# Fitting a minibinder to an MmcQ/YjbR family protein

How can a small helical protein cover exposed aromatic and methionine side chains while satisfying the charges around them? That is the problem posed by this site on an MmcQ/YjbR family DNA-binding protein from Litorimonas. All structures and binding outcomes here are computed predictions, not measurements.

Target sequence: MALFDAISDFALSLPGAYMTEQWMGSHVFKISDDKMFCVLRPGKPNMLIKLGSIESRELLIEAGVAEIHTHMKRGSWADLLTDKLEKDDILARVEESYALVRFGLTKARQAALPPYPG

Starting 68-residue binder: EELSYEELLAAGMSAEQRKLFVENFDSNLEEVKRQIRKKGNDDNVEVTEAFMKERLEALKAELEAERQ

The predicted pose of the binder on its target:
Amino acid sequence: MALFDAISDFALSLPGAYMTEQWMGSHVFKISDDKMFCVLRPGKPNMLIKLGSIESRELLIEAGVAEIHTHMKRGSWADLLTDKLEKDDILARVEESYALVRFGLTKARQAALPPYPG
Amino acid sequence: EELSYEELLAAGMSAEQRKLFVENFDSNLEEVKRQIRKKGNDDNVEVTEAFMKERLEALKAELEAERQ
Repeated sequence: MALFDAISDFALSLPGAYMTEQWMGSHVFKISDDKMFCVLRPGKPNMLIKLGSIESRELLIEAGVAEIHTHMKRGSWADLLTDKLEKDDILARVEESYALVRFGLTKARQAALPPYPG
Repeated sequence: EELSYEELLAAGMSAEQRKLFVENFDSNLEEVKRQIRKKGNDDNVEVTEAFMKERLEALKAELEAERQ
């Protein structure tokens, strides 16, 4: 599917990104030692990503473009409904999640990754 | 890269392996969370726990269906 491949290609283009398949076929995009920033499931119209705040998550849910993933009520992770968003907005959210996760790493772990101007 | 025990079970392993996963879930989850935190990947904890709980629910349903 073109959208799934576009998201995957974009996520893998980010500095130091790689993917593992886990949890019954989910594609988990990561940096450094196992640090997740995005999860895709083939054939599903959603994308799990980290948001900047719980308030941001609430706003996207109110707008009808995100949902709380089962058992993930406490943090700022959310399922974005990729069939309700434009591709450029989806890719922007992938990069936002990547940046949040990357800048949350220790300085040593960030230094071990390829440069990322932000 | 070390495979998790949930990945070992993903291939449709034996009923015995599924029963062991269910029986040992709490201790296995706590060990997985410990390893995640040891690496400094605390944001992963909620995501990993959620997917493990989804798997547990599915395995319990499978095992209950087998008791008939």

Every substitution is in the binder, and each variant is built on and compared with the best design so far.

## N41E and K53S

Binder loop residue Asn41 hydrogen-bonds to the target's Asp33 backbone and Arg109, while Lys53 in helix 3 rests on target His71. Is predicted binding stronger or weaker with N41E and K53S?

Much weaker, with no reliable binding arrangement found. A carboxylate beside target Asp33 may be repelled, though the shortened side chain at 53 could also matter.

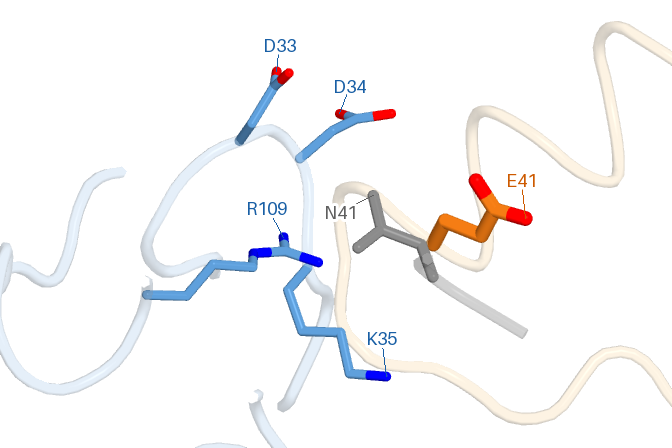
N41E overlaid on the earlier pose near target Asp33, Lys35 and Arg109, with the old side chain gray, the new orange and target residues blue. Only one of the repeated predictions is pictured each time, with dashes for its possible hydrogen bonds; the text counts only contacts that most of the models share.

## N44Y and E46M

In helix 3, binder Asn44 hydrogen-bonds to the target backbone at Asp34 and Met36, and Glu46 does so at Arg74 and Gly75. How does this variant stack up against the best design so far?

Far behind in predicted binding, and its placement is uncertain. Tyrosine is probably too bulky to replace asparagine, and methionine cannot reproduce glutamate's hydrogen bonds.

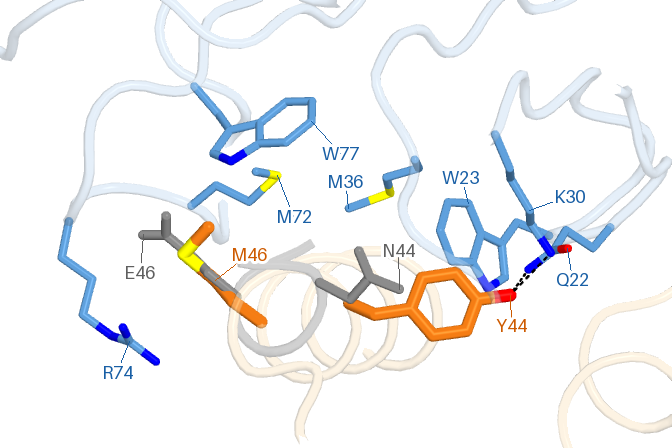
N44Y and E46M with target Trp23, Met36, Met72 and Arg74.

## K39L and A50Y

Binder Lys39 in helix 2 forms a salt bridge with target Asp33, and Ala50 in helix 3 touches target His71 and Met72. How would you rate these substitutions?

Most likely neutral in the prediction, so neither is kept. Leu39 only grazes the target. Tyr50 hydrogen-bonds to target His69 as binder Glu54 loses that bond, so gains and losses may cancel.

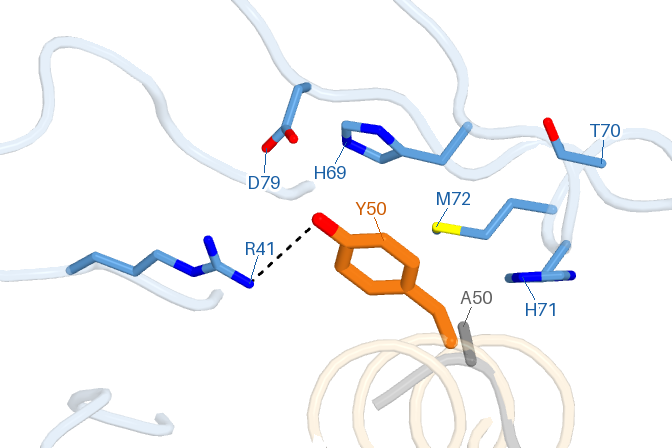
A50Y near target His69, His71 and Met72.

## F51R and E54T

In helix 3, binder Phe51 lies against target Trp23, Arg41 and His69, while Glu54 pairs with that arginine and hydrogen-bonds to that histidine. Is this variant a weaker or stronger partner?

Much weaker, the modelling suggests, with no dependable pose. Placing a positive charge near target Arg41 while removing its acidic partner is a plausible cause.

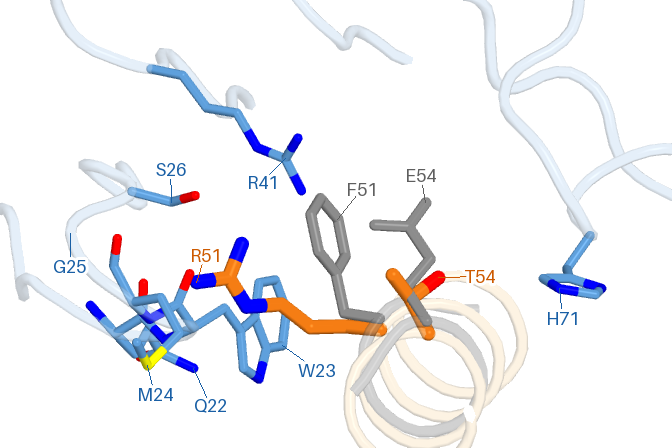
F51R and E54T overlaid on the earlier pose near target Trp23 and Arg41.

## A10S and F51L

Binder loop residue Ala10 just brushes target Met24, and Phe51 sits against target Trp23, Arg41 and His69. Which word fits this variant's predicted binding, stronger or weaker?

Stronger, and both substitutions carry forward. Ser10 makes little contact, but Leu51 nestles against target Trp23, Val39 and Leu48. Helix 1 also engages, with binder Tyr5 hydrogen-bonding to target Asp34 and Leu9 to target Trp23, backbone to backbone. Leucine may fit this hydrophobic patch better, though its effect is not isolated.

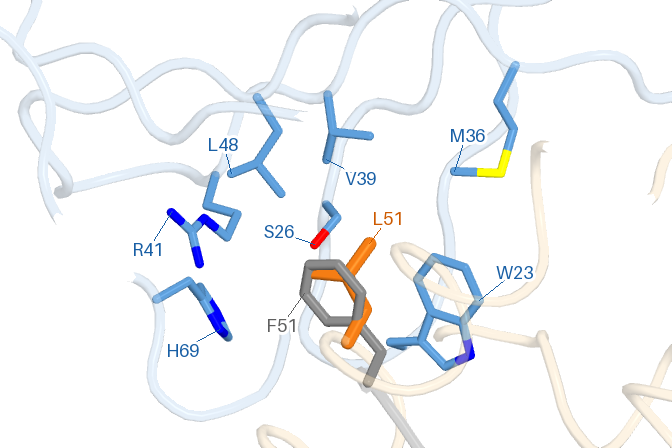
F51L among target Trp23, Val39, Arg41 and Leu48.

## T48V and E57D

In helix 3, binder Thr48 contacts target Trp23, while Glu57 now has no steady partner. Where does this variant stand against the best design so far?

Far behind, by prediction. Val48 touches target Trp23 and Met36, and Asp57 hydrogen-bonds to target His71, but the hydrogen bonds from binder Tyr5 and Leu9 disappear. Losing helix 1's grip may outweigh the local gains.

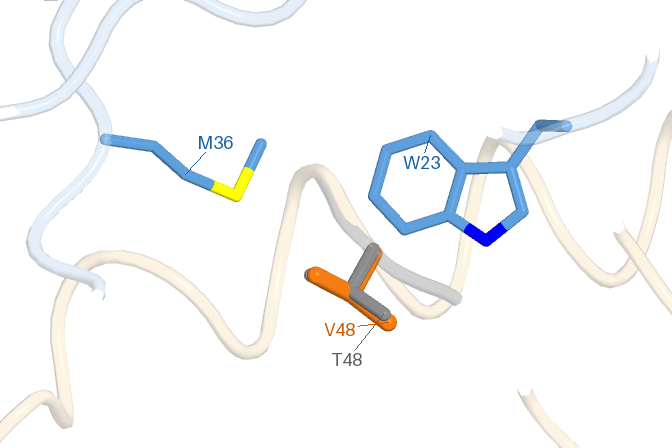
T48V beside target Trp23 and Met36.

## E57D and E64A

Binder Glu57 and Glu64, both late in helix 3, make no lasting target contact. Are these substitutions beneficial, harmful or neutral?

Harmful, most likely, for predicted binding. Asp57 again reaches target His71, and Ala64 stays clear. Binder Ala11 gains backbone bonds to target Met24 and Gly25, but the Tyr5 and Leu9 bonds vanish again, hinting that Asp57 shifts how the binder sits.

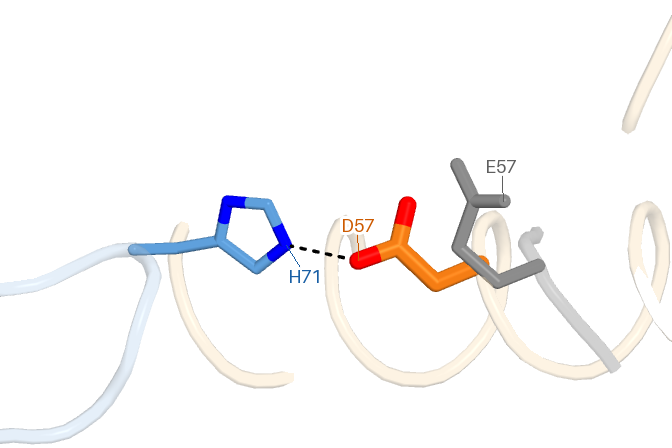
E57D beside target His71.

## L9M and A50E

Binder Leu9 in helix 1 lies against target Gln22 and Trp23, and Ala50 against target His71 and Met72. Does this pair make a weaker or stronger partner?

Stronger, it appears from the prediction, and both are kept. Met9 retains the packing and backbone bond with target Trp23. Glu50 rests on target His69 and Met72 and hydrogen-bonds to His71, which binder Glu49 and Lys53 also engage. A polar network suits histidine, but flexible methionine could equally be responsible.

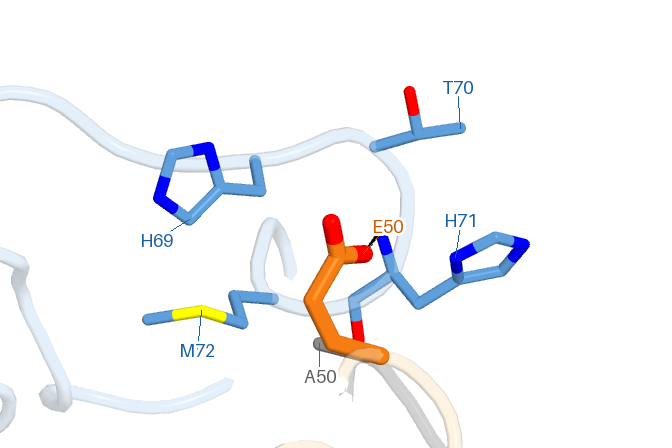
A50E with target His69, His71 and Met72.

## E46D and L51S

Binder Glu46 touches target Met72 and hydrogen-bonds to the Gly75 backbone, while Leu51 now contacts target Trp23 and Arg41. Is binding expected to be stronger or weaker?

Far weaker, and no trustworthy pose emerges. Aspartate may fall short of the backbone, and serine offers the tryptophan little hydrophobic surface.

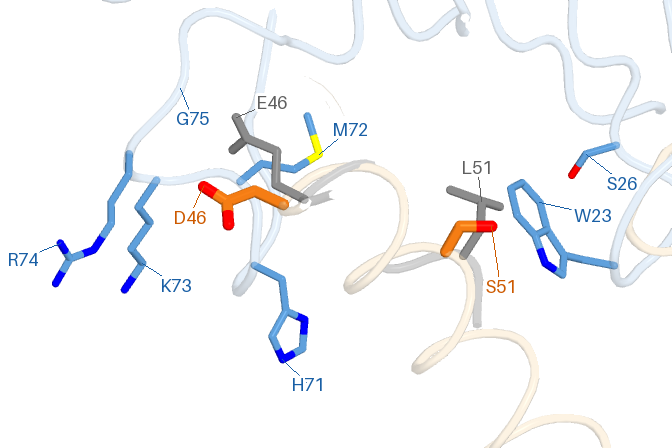
E46D and L51S overlaid on the earlier pose near target Trp23, Met72 and Gly75.

## K39R and E50A

Binder Lys39 forms salt bridges with target Asp33 and Asp34, and Glu50 hydrogen-bonds to target His71. How does this variant compare with the best design so far?

It falls behind in predicted binding. Arg39 pairs with target Asp34 but loses Asp33, and Ala50 keeps packing but gives up the histidine bonds. Either loss could account for the decline.

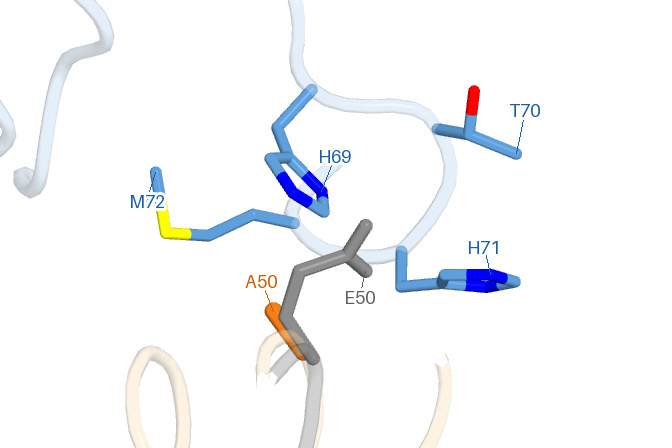
E50A near target His69, His71 and Met72.

## A11R and E46D

Binder loop residue Ala11 rests on target Glu21 and Gln22, and Glu46 reaches the target's Gly75 backbone. What rating do these substitutions earn?

Very harmful, the prediction indicates. Arg11 finds no steady partner. Asp46 forms a salt bridge with target Arg74 but misses Gly75, and binder Tyr5 and Arg55 lose hydrogen bonds. Both E46D variants fare badly, suggesting that reach matters beyond charge.

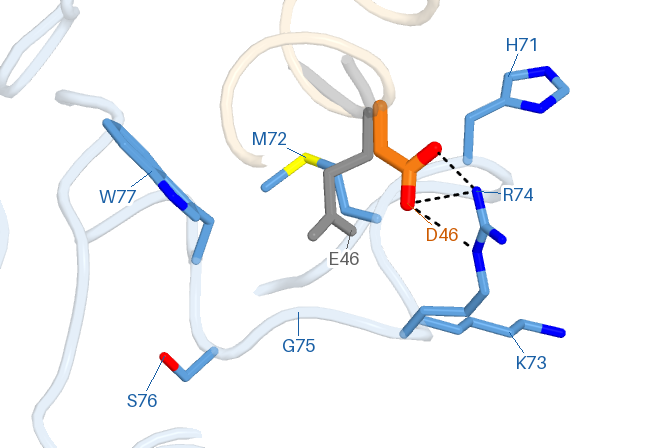
E46D near target His71, Arg74 and Gly75.

## F21Y and E50A

Binder Phe21 in helix 2 has no stable target contact, while Glu50 bonds to target His71. Is this variant a weaker or stronger partner?

Apparently neither in the modelling, and it is not kept. Tyr21 stays off the interface, and Ala50 touches target His69, His71 and Met72. Glu50 therefore looks dispensable, which casts suspicion on K39R in the earlier pairing.

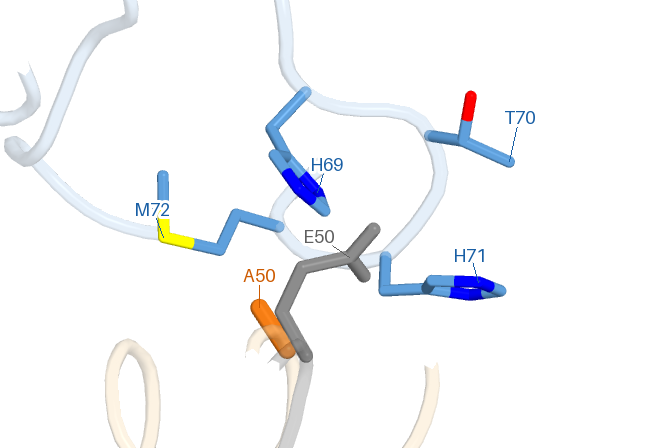
E50A beside target His69, His71 and Met72.

## S10I and E50T

Binder Ser10 skims target Gln22 and Trp23, and Glu50 lies along target His69, His71 and Met72. Stronger or weaker predicted binding?

Much weaker. Thr50 still hydrogen-bonds to target His71 and Ile10 hardly touches the target, but the bonds from binder Tyr5 and Met9 are lost. These β-branched residues may distort the local backbone.

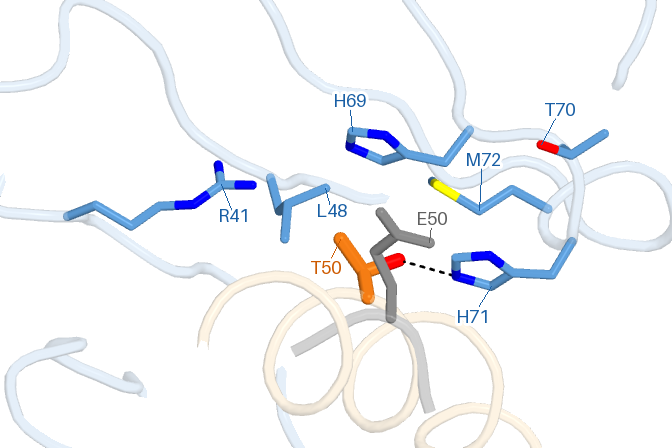
E50T among target Leu48, His69 and His71.

## M9N and N41M

Binder Met9 holds target Trp23, and Asn41 links target Asp33 and Arg109. Is this variant ahead of the best design so far, or behind?

Far behind in the prediction, with no convincing placement. Asparagine probably covers the tryptophan poorly, while methionine lacks the amide that bonded at 41.

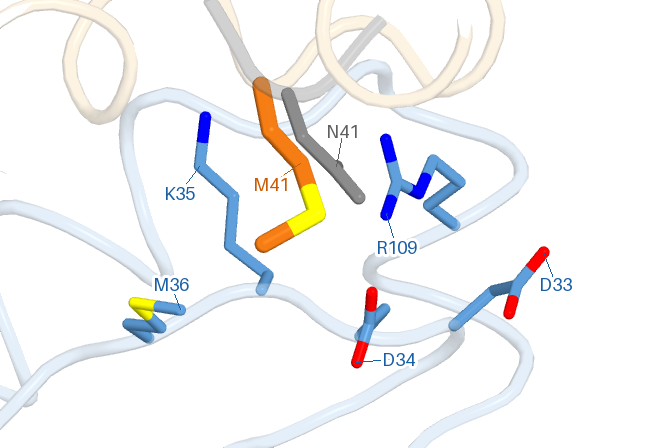
N41M overlaid on the earlier pose near target Asp33, Lys35 and Arg109.

## E50R and R55Q

Binder Glu50 bonds to target His71, while Arg55 in helix 3 lies on target Trp23 and Met24 and bonds to the tryptophan's backbone. How do these substitutions rate?

Most likely harmful to predicted binding. Arg50 pairs with target Asp79 but approaches target Arg41, where repulsion may offset the gain. Gln55 bonds to the target's Met24 backbone instead, and binder Met9 loses its backbone bond.

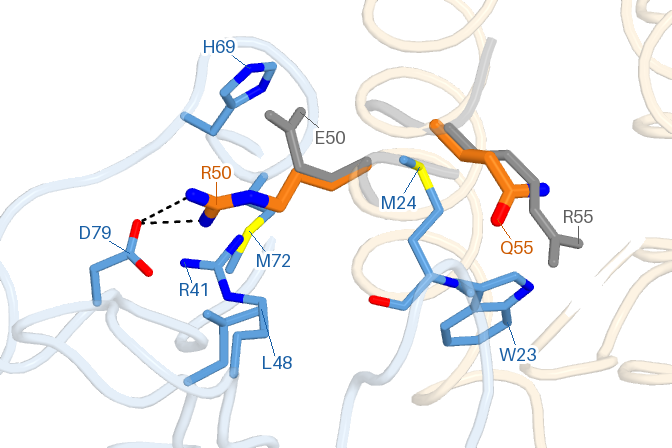
E50R and R55Q with target Trp23, Met24, Arg41 and Asp79.

## E50N and L51V

Binder Glu50 hydrogen-bonds to target His71, and Leu51 spans target Trp23 and Arg41. Does a weaker or stronger partner result?

A much weaker one, it appears from the prediction. Asn50 packs without hydrogen-bonding, and Val51 touches only target Trp23. Since alanine is tolerated at 50, the shorter valine is the likelier cause.

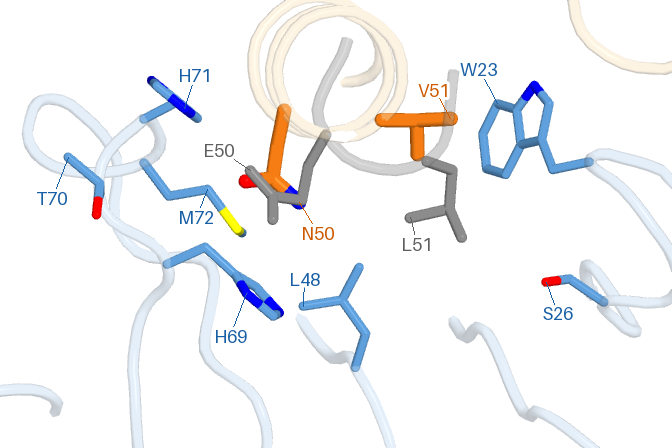
E50N and L51V near target Trp23, His69 and His71.

## S10P and L51V

Binder Ser10 lightly touches target Gln22 and Trp23, and Leu51 leans on target Trp23 and Arg41. Should predicted binding be called stronger or weaker?

Far weaker, with no credible pose. Valine again may underfill the site, and proline could strain the loop beside binder Met9.

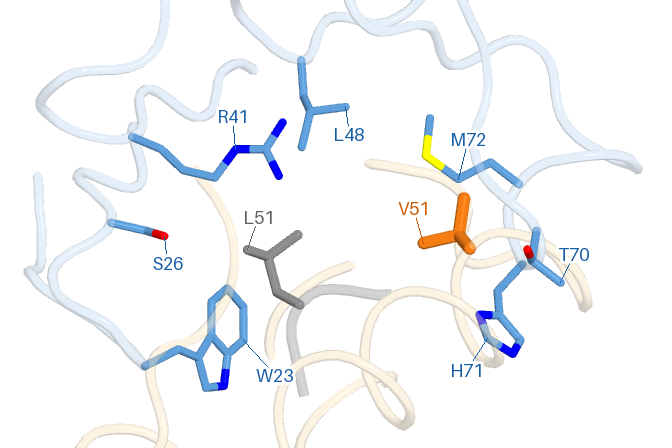
L51V overlaid on the earlier pose near target Trp23, Arg41 and Leu48.

## What this target wants

The best design overall carries L9M, A10S, A50E and F51L. Its modelled interface is confident, and it is predicted to bind far better than the start.

Final sequence: EELSYEELMSAGMSAEQRKLFVENFDSNLEEVKRQIRKKGNDDNVEVTEELMKERLEALKAELEAERQ

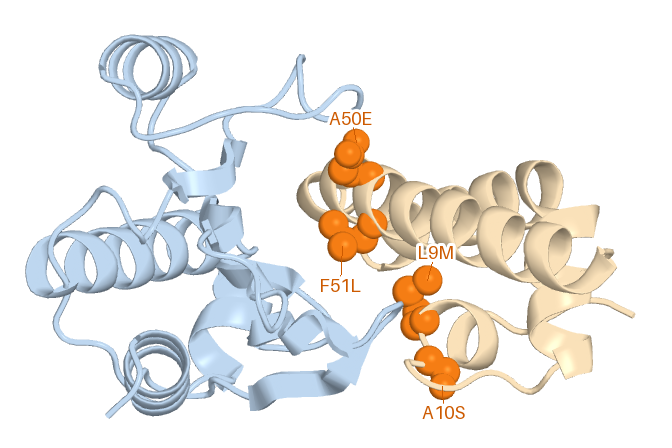
The final complex, with the target pale blue, the binder pale orange and side chains that differ from the start as orange spheres.

The predictions favor surrounding target Trp23 with binder Met9, Thr48, Leu51, Met52 and Arg55. Position 51 seems to need a sizeable hydrophobic side chain such as leucine, and helix 1 does best with the Tyr5 and Met9 hydrogen bonds intact.

They also favor keeping the binder's polar anchors: Lys39 by target Asp33 and Asp34, the Asn41 and Asn44 amides against target backbone, the long Glu46 reaching target Gly75, and Glu54 paired with target Arg41. Position 50 is more forgiving, accommodating glutamate, alanine or tyrosine.

Substitutions are only tested in pairs, so individual blame is tentative. Still, the predictions argue against valine or serine at 51, aspartate at 46 or 57, positive charges near target Arg41, and isoleucine, proline or arginine in the loop after helix 1.